# Reading a Minibinder Interface, Edit by Edit

The target is a response regulator transcription factor from Pedobacter.

Target sequence: MKSKIYILEDNEDILEIMSESLEIAGYEVNGYTNVADFKKAMNIATPDLFLIDVILPDGHGINLCEDLKLNRSTRHLPVILLTAHSEIQKMKIRSRADDFIAKPFQMEDLIKRISNQLS

Starting binder sequence: MESDAEEEYQEILAEMIEALRSKDPEELIRAMKRIKDVLVEILEEGDEEFEPYKTDLKYYLLIVQRRYKKSTGSPDEDDELIREVREVIKAVDQ

Structure prediction before any mutation:
């Protein structure tokens, strides 16, 4: 059974590339471009890992990560935050995320980090 | 100068994104040829500047090929480009 990943990324092109690359790598992927749609999906099902962009049109990825880590049903699930390189150190201090990836990123690095979290 | 490989990588990414958005088989073919040619060059010349992008380019080639097959149904497996793409992907995976 494939590990399931939810991606929250407002750039549709980046979301499509990540989704297809991860599907090719063997994951089941659901992608969302905004916080509202992401939350609707969470009411239906829970993935095995979250990829969340920090800056979103209707919210902030750090706040979503905090909510996931406070909720008993999701606090154990890995959260990887996607953020600008200059923001990585701030995010490590401000966030309970399990890992951080600077944009722009290499797909190989993304896939390795996901594998590490799901292993 | 500092990022000749990175500049070319970003150009390929932009071309691929345009091809994927167009859903035009001709644009997908052009993107496949471009990515395939760069991967062949990396494999034949051992270009260290491009080595960090080799895996990404493989995924991009797989994405474009997957989309092309979807847009055309059953492409001719004897087509020269399709055969070259298969061989390049196999070579990258070694």
């Amino acid at each position: 059974m494939k590990s399931k990943i939810y991606i929250l990324e407002d750039n549709e092109d980046i979301l499509e590339i990540m989704s297809e690359s991860l599907e090719i790598a063997g994951y089941e992927v659901n992608g969302y471009t905004n916080v509202a749609d992401f939350k609707k999906a969470m009411n239906i099902a829970t993935p095995d890992l979250f990829l969340i962009d920090v800056i979103l049109p209707d919210g902030h990825g750090i706040n979503l990560c905090e909510d996931l880590k406070l909720n008993r049903s999701t606090r154990h699930l890995p959260v990887i935050l996607l953020t600008a390189h200059s923001e990585i150190q701030k995010m490590k201090i401000r966030s309970r995320a399990d890992d951080f990836i600077a944009k722009p990123f290499q797909m190989e690095d993304l896939i390795k980090r996901i594998s590490n979290q799901l292993s | 100068m500092e990022s000749d490989a990175e500049e070319e990588y970003q150009e390929i990414l932009a071309e691929m994104i345009e091809a994927l958005r167009s859903k035009d088989p001709e644009e997908l073919i052009r993107a496949m040829k471009r990515i395939k040619d760069v991967l062949v060059e990396i494999l034949e010349e051992g270009d260290e500047e491009f080595e960090p992008y080799k895996t990404d380019l493989k995924y991009y080639l797989l994405i474009v090929q997957r989309r092309y097959k979807k847009s055309t149904g059953s492409p001719d497996e004897d087509d020269e480009l399709i055969r070259e793409v298969r061989e390049v992907i196999k070579a990258v995976d070694q």

No measured affinities support anything said here about binding: the structures and the outcomes alike were computed.

## Helix 3 of the binder

The first candidate was built on the starting design, which served as the first running best. It carried two edits in helix 3: aspartate 56 to isoleucine and leucine 62 to methionine. Introduced into the binder together, they were predicted to give an affinity that is badly compromised. In the starting design, the side chain of Asp56 hydrogen-bonded to the target's backbone at Met107 and Glu108 and also lay against Gln106 and Met107. Leu62 packed against the target's Ile24. The model gave no trustworthy placement for either new side chain, so the new contacts cannot be read. A likely reason for some of the loss is that isoleucine, being apolar, cannot make the side-chain hydrogen bonds that aspartate made. The share owed to methionine is unknown, and the starting design remained the running best.

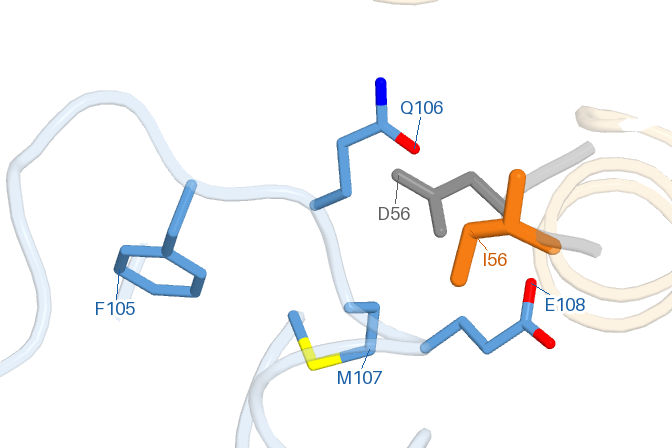
Close-up of aspartate 56 to isoleucine near the target's Phe105, Gln106, Met107 and Glu108, with the old side chain in gray, the new one in orange and the target's residues in blue. These views use one predicted model apiece and draw its polar contacts as dashes; some don't hold up in repeat predictions, and the text doesn't count them.

The second candidate carried a single edit, isoleucine 63 to valine, one turn of helix 3 beyond Tyr59. Per the modelling, it appears to be neutral. Ile63 had rested against the target's Glu20, and Val63 did the same. Nearby, the binder's Tyr59 picked up a contact with the target's Ala25. Valine is only slightly smaller than isoleucine and just as apolar, which probably explains why so little changed. The edit was not carried forward.

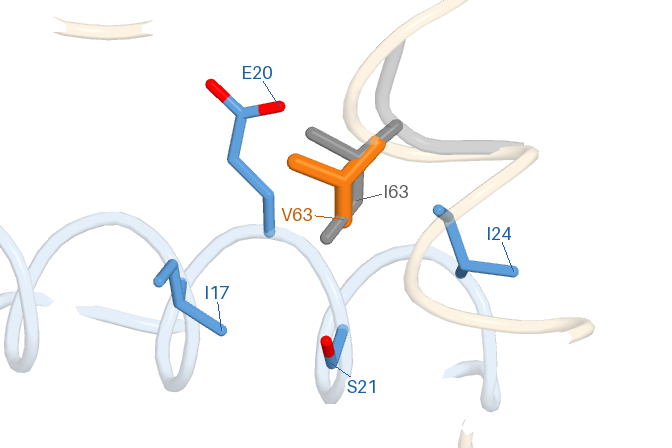
Close-up of isoleucine 63 to valine near the target's Ile17, Glu20, Ser21 and Ile24.

The third candidate paired leucine 13 to glycine, in helix 1, with aspartate 56 to glutamate. Against the running best, the pair was predicted to leave a poorer binder. Leu13 had only grazed the target's Ile17, while Asp56 held its hydrogen bonds to the backbone at Met107 and Glu108. Neither replacement could be placed with confidence. Glutamate keeps the negative charge of aspartate but is longer, so it may not have fitted the same spot. Glycine has no side chain to offer Ile17, and the two effects cannot be separated. The running best stood.

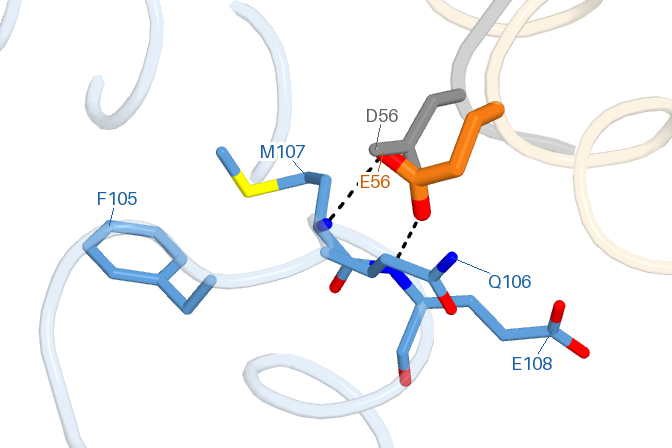
Close-up of aspartate 56 to glutamate near the target's Phe105, Gln106, Met107 and Glu108.

The fourth candidate tested leucine 62 to tryptophan, alone. Predicted status of this edit: affinity sharply diminished versus the running best. Leu62 had packed against the target's Ile24, an apolar side chain meeting another. Tryptophan is also largely apolar, but much bulkier, and the space beside Ile24 may not have had room for it. Its position in the model was too uncertain to check this. The running best kept its leucine.

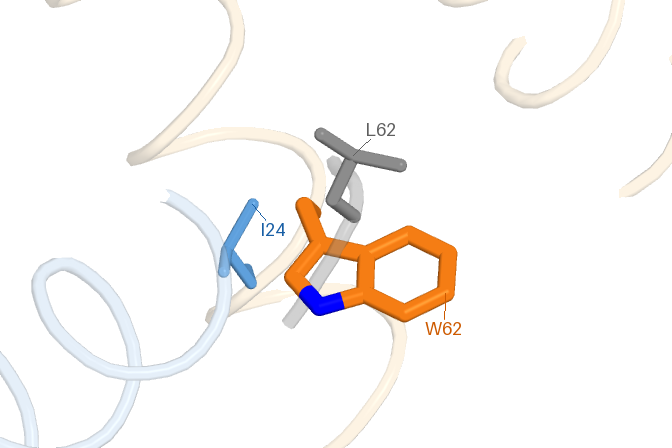
Close-up of leucine 62 to tryptophan near the target's Ile24.

The fifth candidate returned to position 63 with isoleucine 63 to alanine. When this edit was modelled, the complex with the target was strongly destabilized. Ile63 had lain against the target's Glu20; no reliable pose was found for Ala63. Alanine is apolar too, but it is far smaller, and probably left too little side chain to cover this patch. The comparison with valine is instructive, since that smaller trim was predicted to cost almost nothing. The running best was again unchanged.

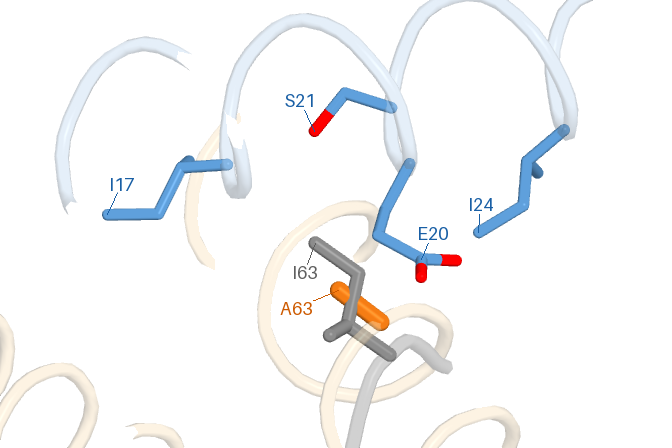
Close-up of isoleucine 63 to alanine near the target's Ile17, Glu20, Ser21 and Ile24.

The sixth candidate combined phenylalanine 50 to tyrosine with aspartate 56 to asparagine, both in helix 3. The pair was predicted to leave the binder a stronger binder. Position 50 had no steady contact with the target before or after. At position 56, the side chain of asparagine hydrogen-bonded to the target's backbone at Phe105 and Met107, where aspartate had reached Met107 and Glu108. Around it, Tyr59 gained packing on Met107 but lost it on Ile24, and Thr55 lost its hydrogen bond to Glu108. Asparagine can still hydrogen-bond but has no negative charge, which may suit a site close to the target's acidic Glu108. Because the edits came together, the gain cannot be assigned to either one. Both were carried forward in a new running best.

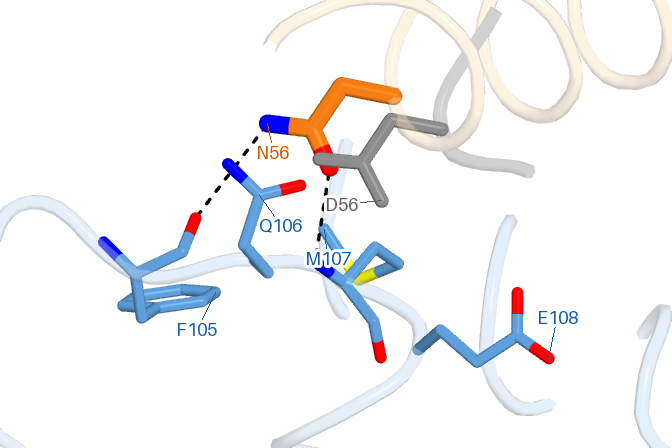
Close-up of aspartate 56 to asparagine near the target's Phe105, Gln106, Met107 and Glu108.

The seventh candidate made one edit to that design, leucine 62 to phenylalanine. Introduced into the binder, it was predicted to give an affinity that is severely compromised. The leucine had still been packing on the target's Ile24, and the phenylalanine had no dependable pose. Phenylalanine is apolar, so lost greasiness is an unlikely culprit; its larger, flat ring may simply have been the wrong shape here, as tryptophan's may have been. Leu62 stayed in the running best.

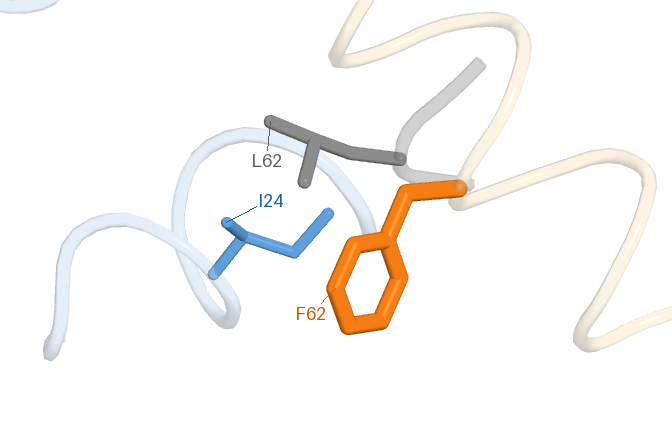
Close-up of leucine 62 to phenylalanine near the target's Ile24.

## The start of helix 3 and its partners

The eighth candidate joined proline 52 to threonine with isoleucine 63 to tyrosine. By prediction, the pair appears to compromise binding heavily. Pro52 had made a hydrogen bond through its own backbone to the target's Gln106, and Ile63 had packed against the target's Ile17 and Glu20. Neither new residue was placed confidently. Tyrosine is larger than isoleucine and carries a polar hydroxyl, so it was probably a poor match for the space that isoleucine and valine filled. Threonine 52 may have added to the damage. Neither edit was kept.

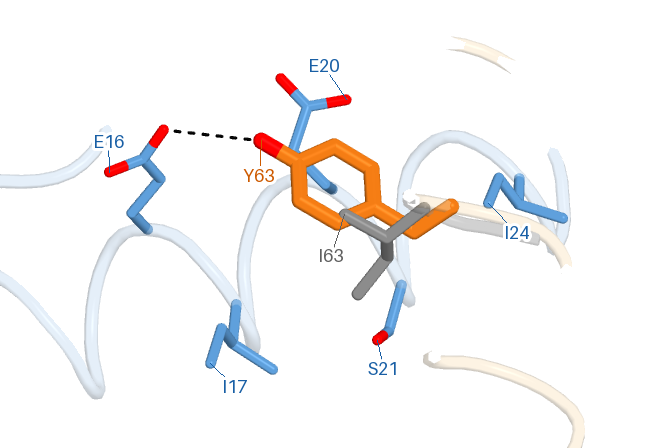
Close-up of isoleucine 63 to tyrosine near the target's Glu16, Ile17, Glu20, Ser21 and Ile24.

The ninth candidate changed arginine 21 to glutamine, in helix 1, and proline 52 to leucine. Against the running best, it was predicted to be a much poorer binder. Arg21 had formed a salt bridge with the target's Asp13, and Pro52 had kept its backbone hydrogen bond to Gln106. The model was unsure of both replacements. Glutamine is neutral, so it cannot form a salt bridge with Asp13, and that loss is a plausible part of the result. Leucine 52 shares the suspicion, and the running best stayed put.

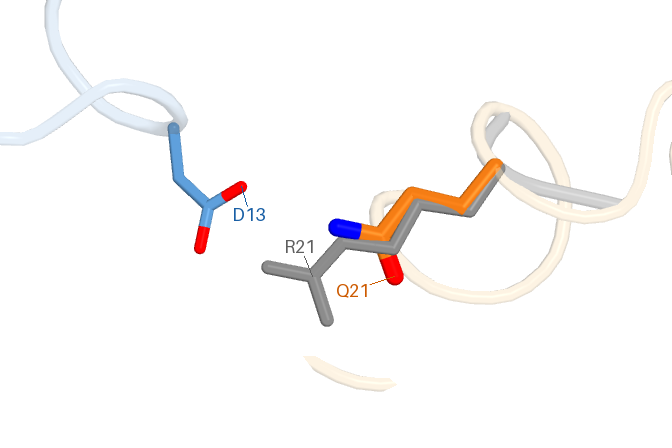
Arginine 21 to glutamine near the target's Asp13, with the variant laid onto the earlier design's pose.

## Helix 1 of the binder

The tenth candidate paired arginine 21 to lysine with alanine 91 to glutamate, the latter in helix 4. Predicted status of the pair: affinity retained from the running best. Lys21 made the same salt bridge to the target's Asp13 that Arg21 had made, and position 91 had no steady contact either way. Lysine preserves the positive charge, which is probably what matters opposite an aspartate. The edits were not carried forward at this point.

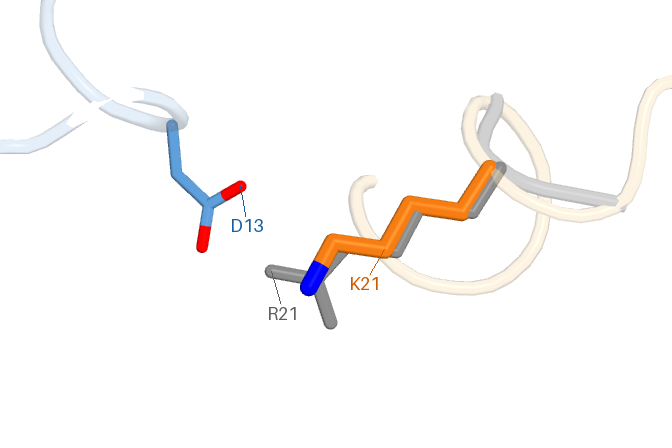
Close-up of arginine 21 to lysine near the target's Asp13.

The eleventh candidate combined leucine 20 to glutamate, in helix 1, with threonine 55 to valine, in helix 3. When the two were modelled together, the complex with the target was strongly destabilized. Leu20 had made only a marginal contact with the target's Glu16, while Thr55 had packed on Glu108. No firm pose emerged for either new residue. One possible cause is the exchange of an apolar leucine for a charged residue, but valine also removed the hydroxyl of threonine, and the pair does not show which mattered more. The running best was retained.

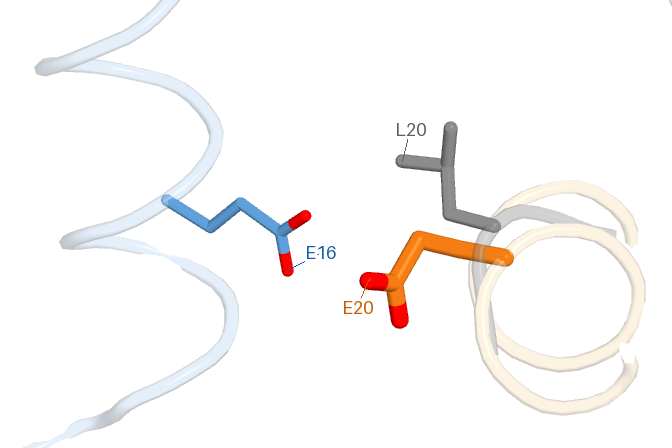
Leucine 20 to glutamate near the target's Glu16, with the variant laid onto the earlier design's pose.

The twelfth candidate carried leucine 13 to phenylalanine and isoleucine 17 to valine, both in helix 1. These edits were predicted to leave an equally good binder. Val17 packed on the target's Asp13 just as Ile17 had. Phe13 made light contact with Asp13 and Ile17, where Leu13 had brushed Ile17 alone, and the binder's Arg66 gained packing on Glu20. Both edits swapped one apolar side chain for another, which probably kept the surface much the same. The running best did not change.

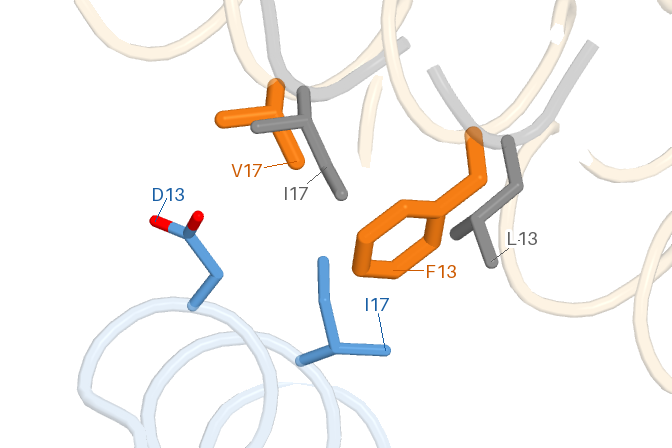
Close-up of isoleucine 17 to valine and leucine 13 to phenylalanine near the target's Asp13 and Ile17.

## Position 55 and the target's Glu108

The thirteenth candidate made one edit, threonine 55 to serine. Introduced into the binder, it was predicted to give an affinity that is greatly improved. Thr55 had only packed on the target's Glu108. Ser55 kept that packing and added a side-chain hydrogen bond to the backbone of Glu108. Tyr59 also came to rest on Glu108 and Arg66 on Glu20, while Pro52 lost its backbone hydrogen bond to Gln106. Serine has the hydroxyl of threonine without the extra methyl group, and the smaller side chain may have settled more easily against the target. As the edit stood alone, the predicted gain belongs to it. Serine 55 entered the running best.

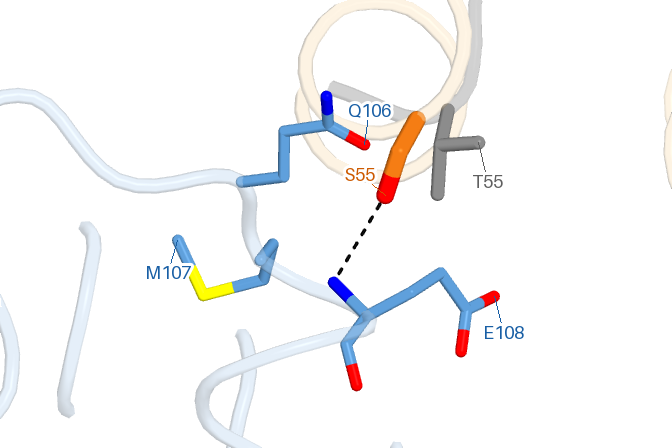
Close-up of threonine 55 to serine near the target's Gln106, Met107 and Glu108.

## Helix 1 again, and a distant site

The fourteenth candidate brought together methionine 16 to leucine and arginine 21 to lysine. By prediction, the pair appears to boost binding. Leu16 packed on the target's Ile17 as Met16 had, and Lys21 held the salt bridge to Asp13. The listed contacts were therefore the same in kind and do not explain the gain. Lysine 21 had looked neutral earlier, alongside a different partner, which hints that leucine 16 contributed, but no candidate tested it alone. Both edits were carried forward.

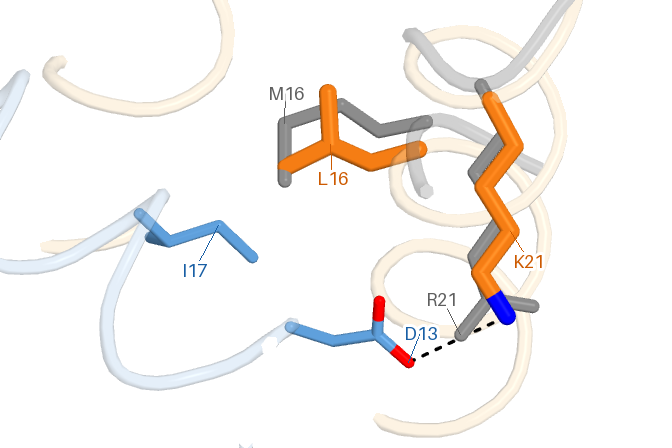
Close-up of methionine 16 to leucine and arginine 21 to lysine near the target's Asp13 and Ile17.

The fifteenth candidate tested leucine 20 to lysine by itself. Against the running best, it was predicted to be a poorer binder. Leu20 had barely reached the target's Ile17, whereas Lys20 packed on Glu16 and formed a salt bridge with it. Arg66, meanwhile, lost its packing on Glu20. On paper the new contact looks attractive, yet the prediction went the other way. Perhaps giving up an apolar side chain cost more than the salt bridge returned. Leu20 was kept.

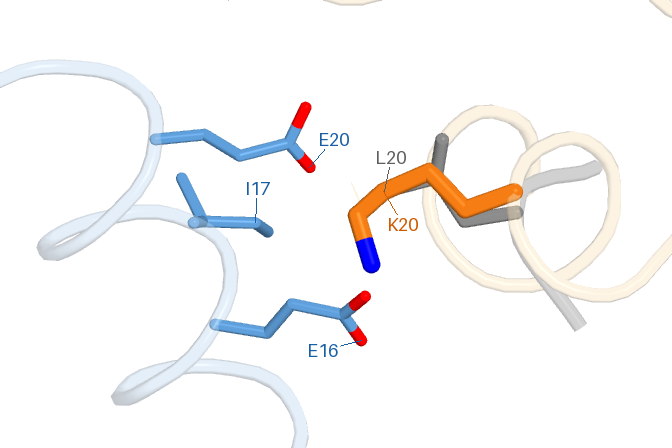
Close-up of leucine 20 to lysine near the target's Glu16, Ile17 and Glu20.

The sixteenth candidate changed glutamate 44 to lysine, in helix 2. Predicted status of this edit: affinity retained from the running best. Neither side chain had a steady contact with the target. Even a full reversal of charge probably matters little at a site this far from the interface. The edit was not carried forward.

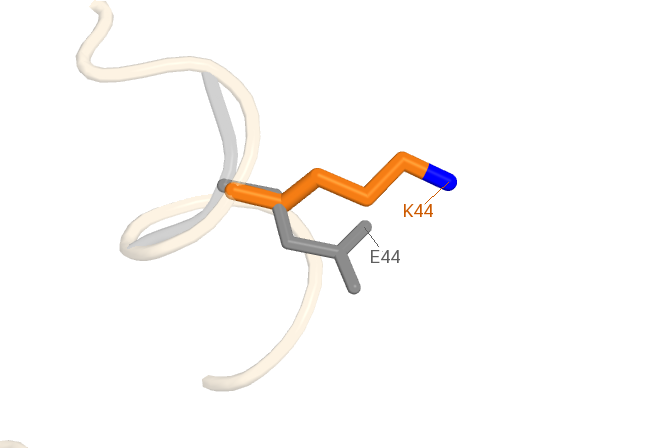
Close-up of glutamate 44 to lysine, where no target residue is close enough to be drawn.

## The overall best and what this target wants

The overall best was the fourteenth candidate, which carried leucine 16, lysine 21, tyrosine 50, serine 55 and asparagine 56. It was predicted to bind far more strongly than the starting design.

Final binder sequence: MESDAEEEYQEILAELIEALKSKDPEELIRAMKRIKDVLVEILEEGDEEYEPYKSNLKYYLLIVQRRYKKSTGSPDEDDELIREVREVIKAVDQ

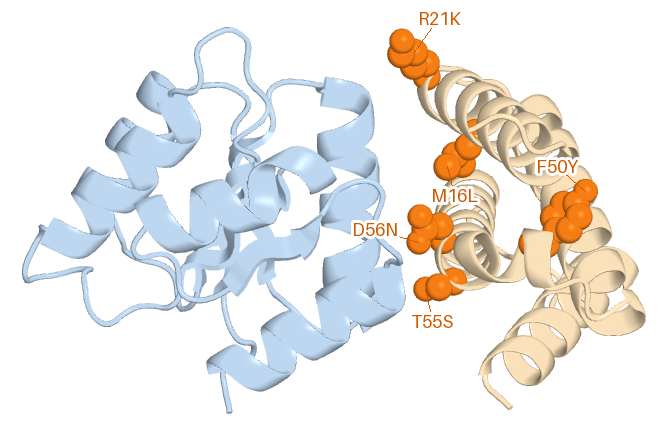
The whole final complex, with the target in pale blue, the binder in pale orange and the side chains that differ from the start as orange spheres.

The predictions favor a binder whose helix 3 does most of the work, with helix 1 in support. At position 55 they favor a small side chain with a hydroxyl, serine above threonine, to meet the backbone of the target's Glu108. At position 56 they favor a side chain that hydrogen-bonds to the backbone around Phe105 and Met107. Asparagine did best there, though it arrived with tyrosine 50, and the setbacks with isoleucine and glutamate also came in pairs.

Position 62 should stay leucine against the target's Ile24: tryptophan and phenylalanine each failed alone in the predictions, and methionine failed in company. Position 63 calls for a mid-sized, branched apolar residue, isoleucine or valine, over Ile17 and Glu20. Alanine was predicted to be too costly, and tyrosine fared badly beside a second edit.

In helix 1, the predictions favor apolar residues at 16 and 17 and a positive charge at 21 opposite Asp13. Leucine is the safer choice at 20, even though lysine there gained a salt bridge. The target's acidic Glu16, Glu20, Glu23 and Glu108 also faced Lys58, Arg66 and Arg67 of the final binder. Those three were never edited, so keeping them is advice drawn from contacts alone.

What to avoid, then, is bulk at 62, a severe trim at 63 and the loss of positive charge facing the acidic patch. Changes at proline 52 also deserve caution, since both came in poorly ranked pairs, although its hydrogen bond proved dispensable when serine 55 was introduced. Positions far from the target, such as 44, offer little to gain by these predictions.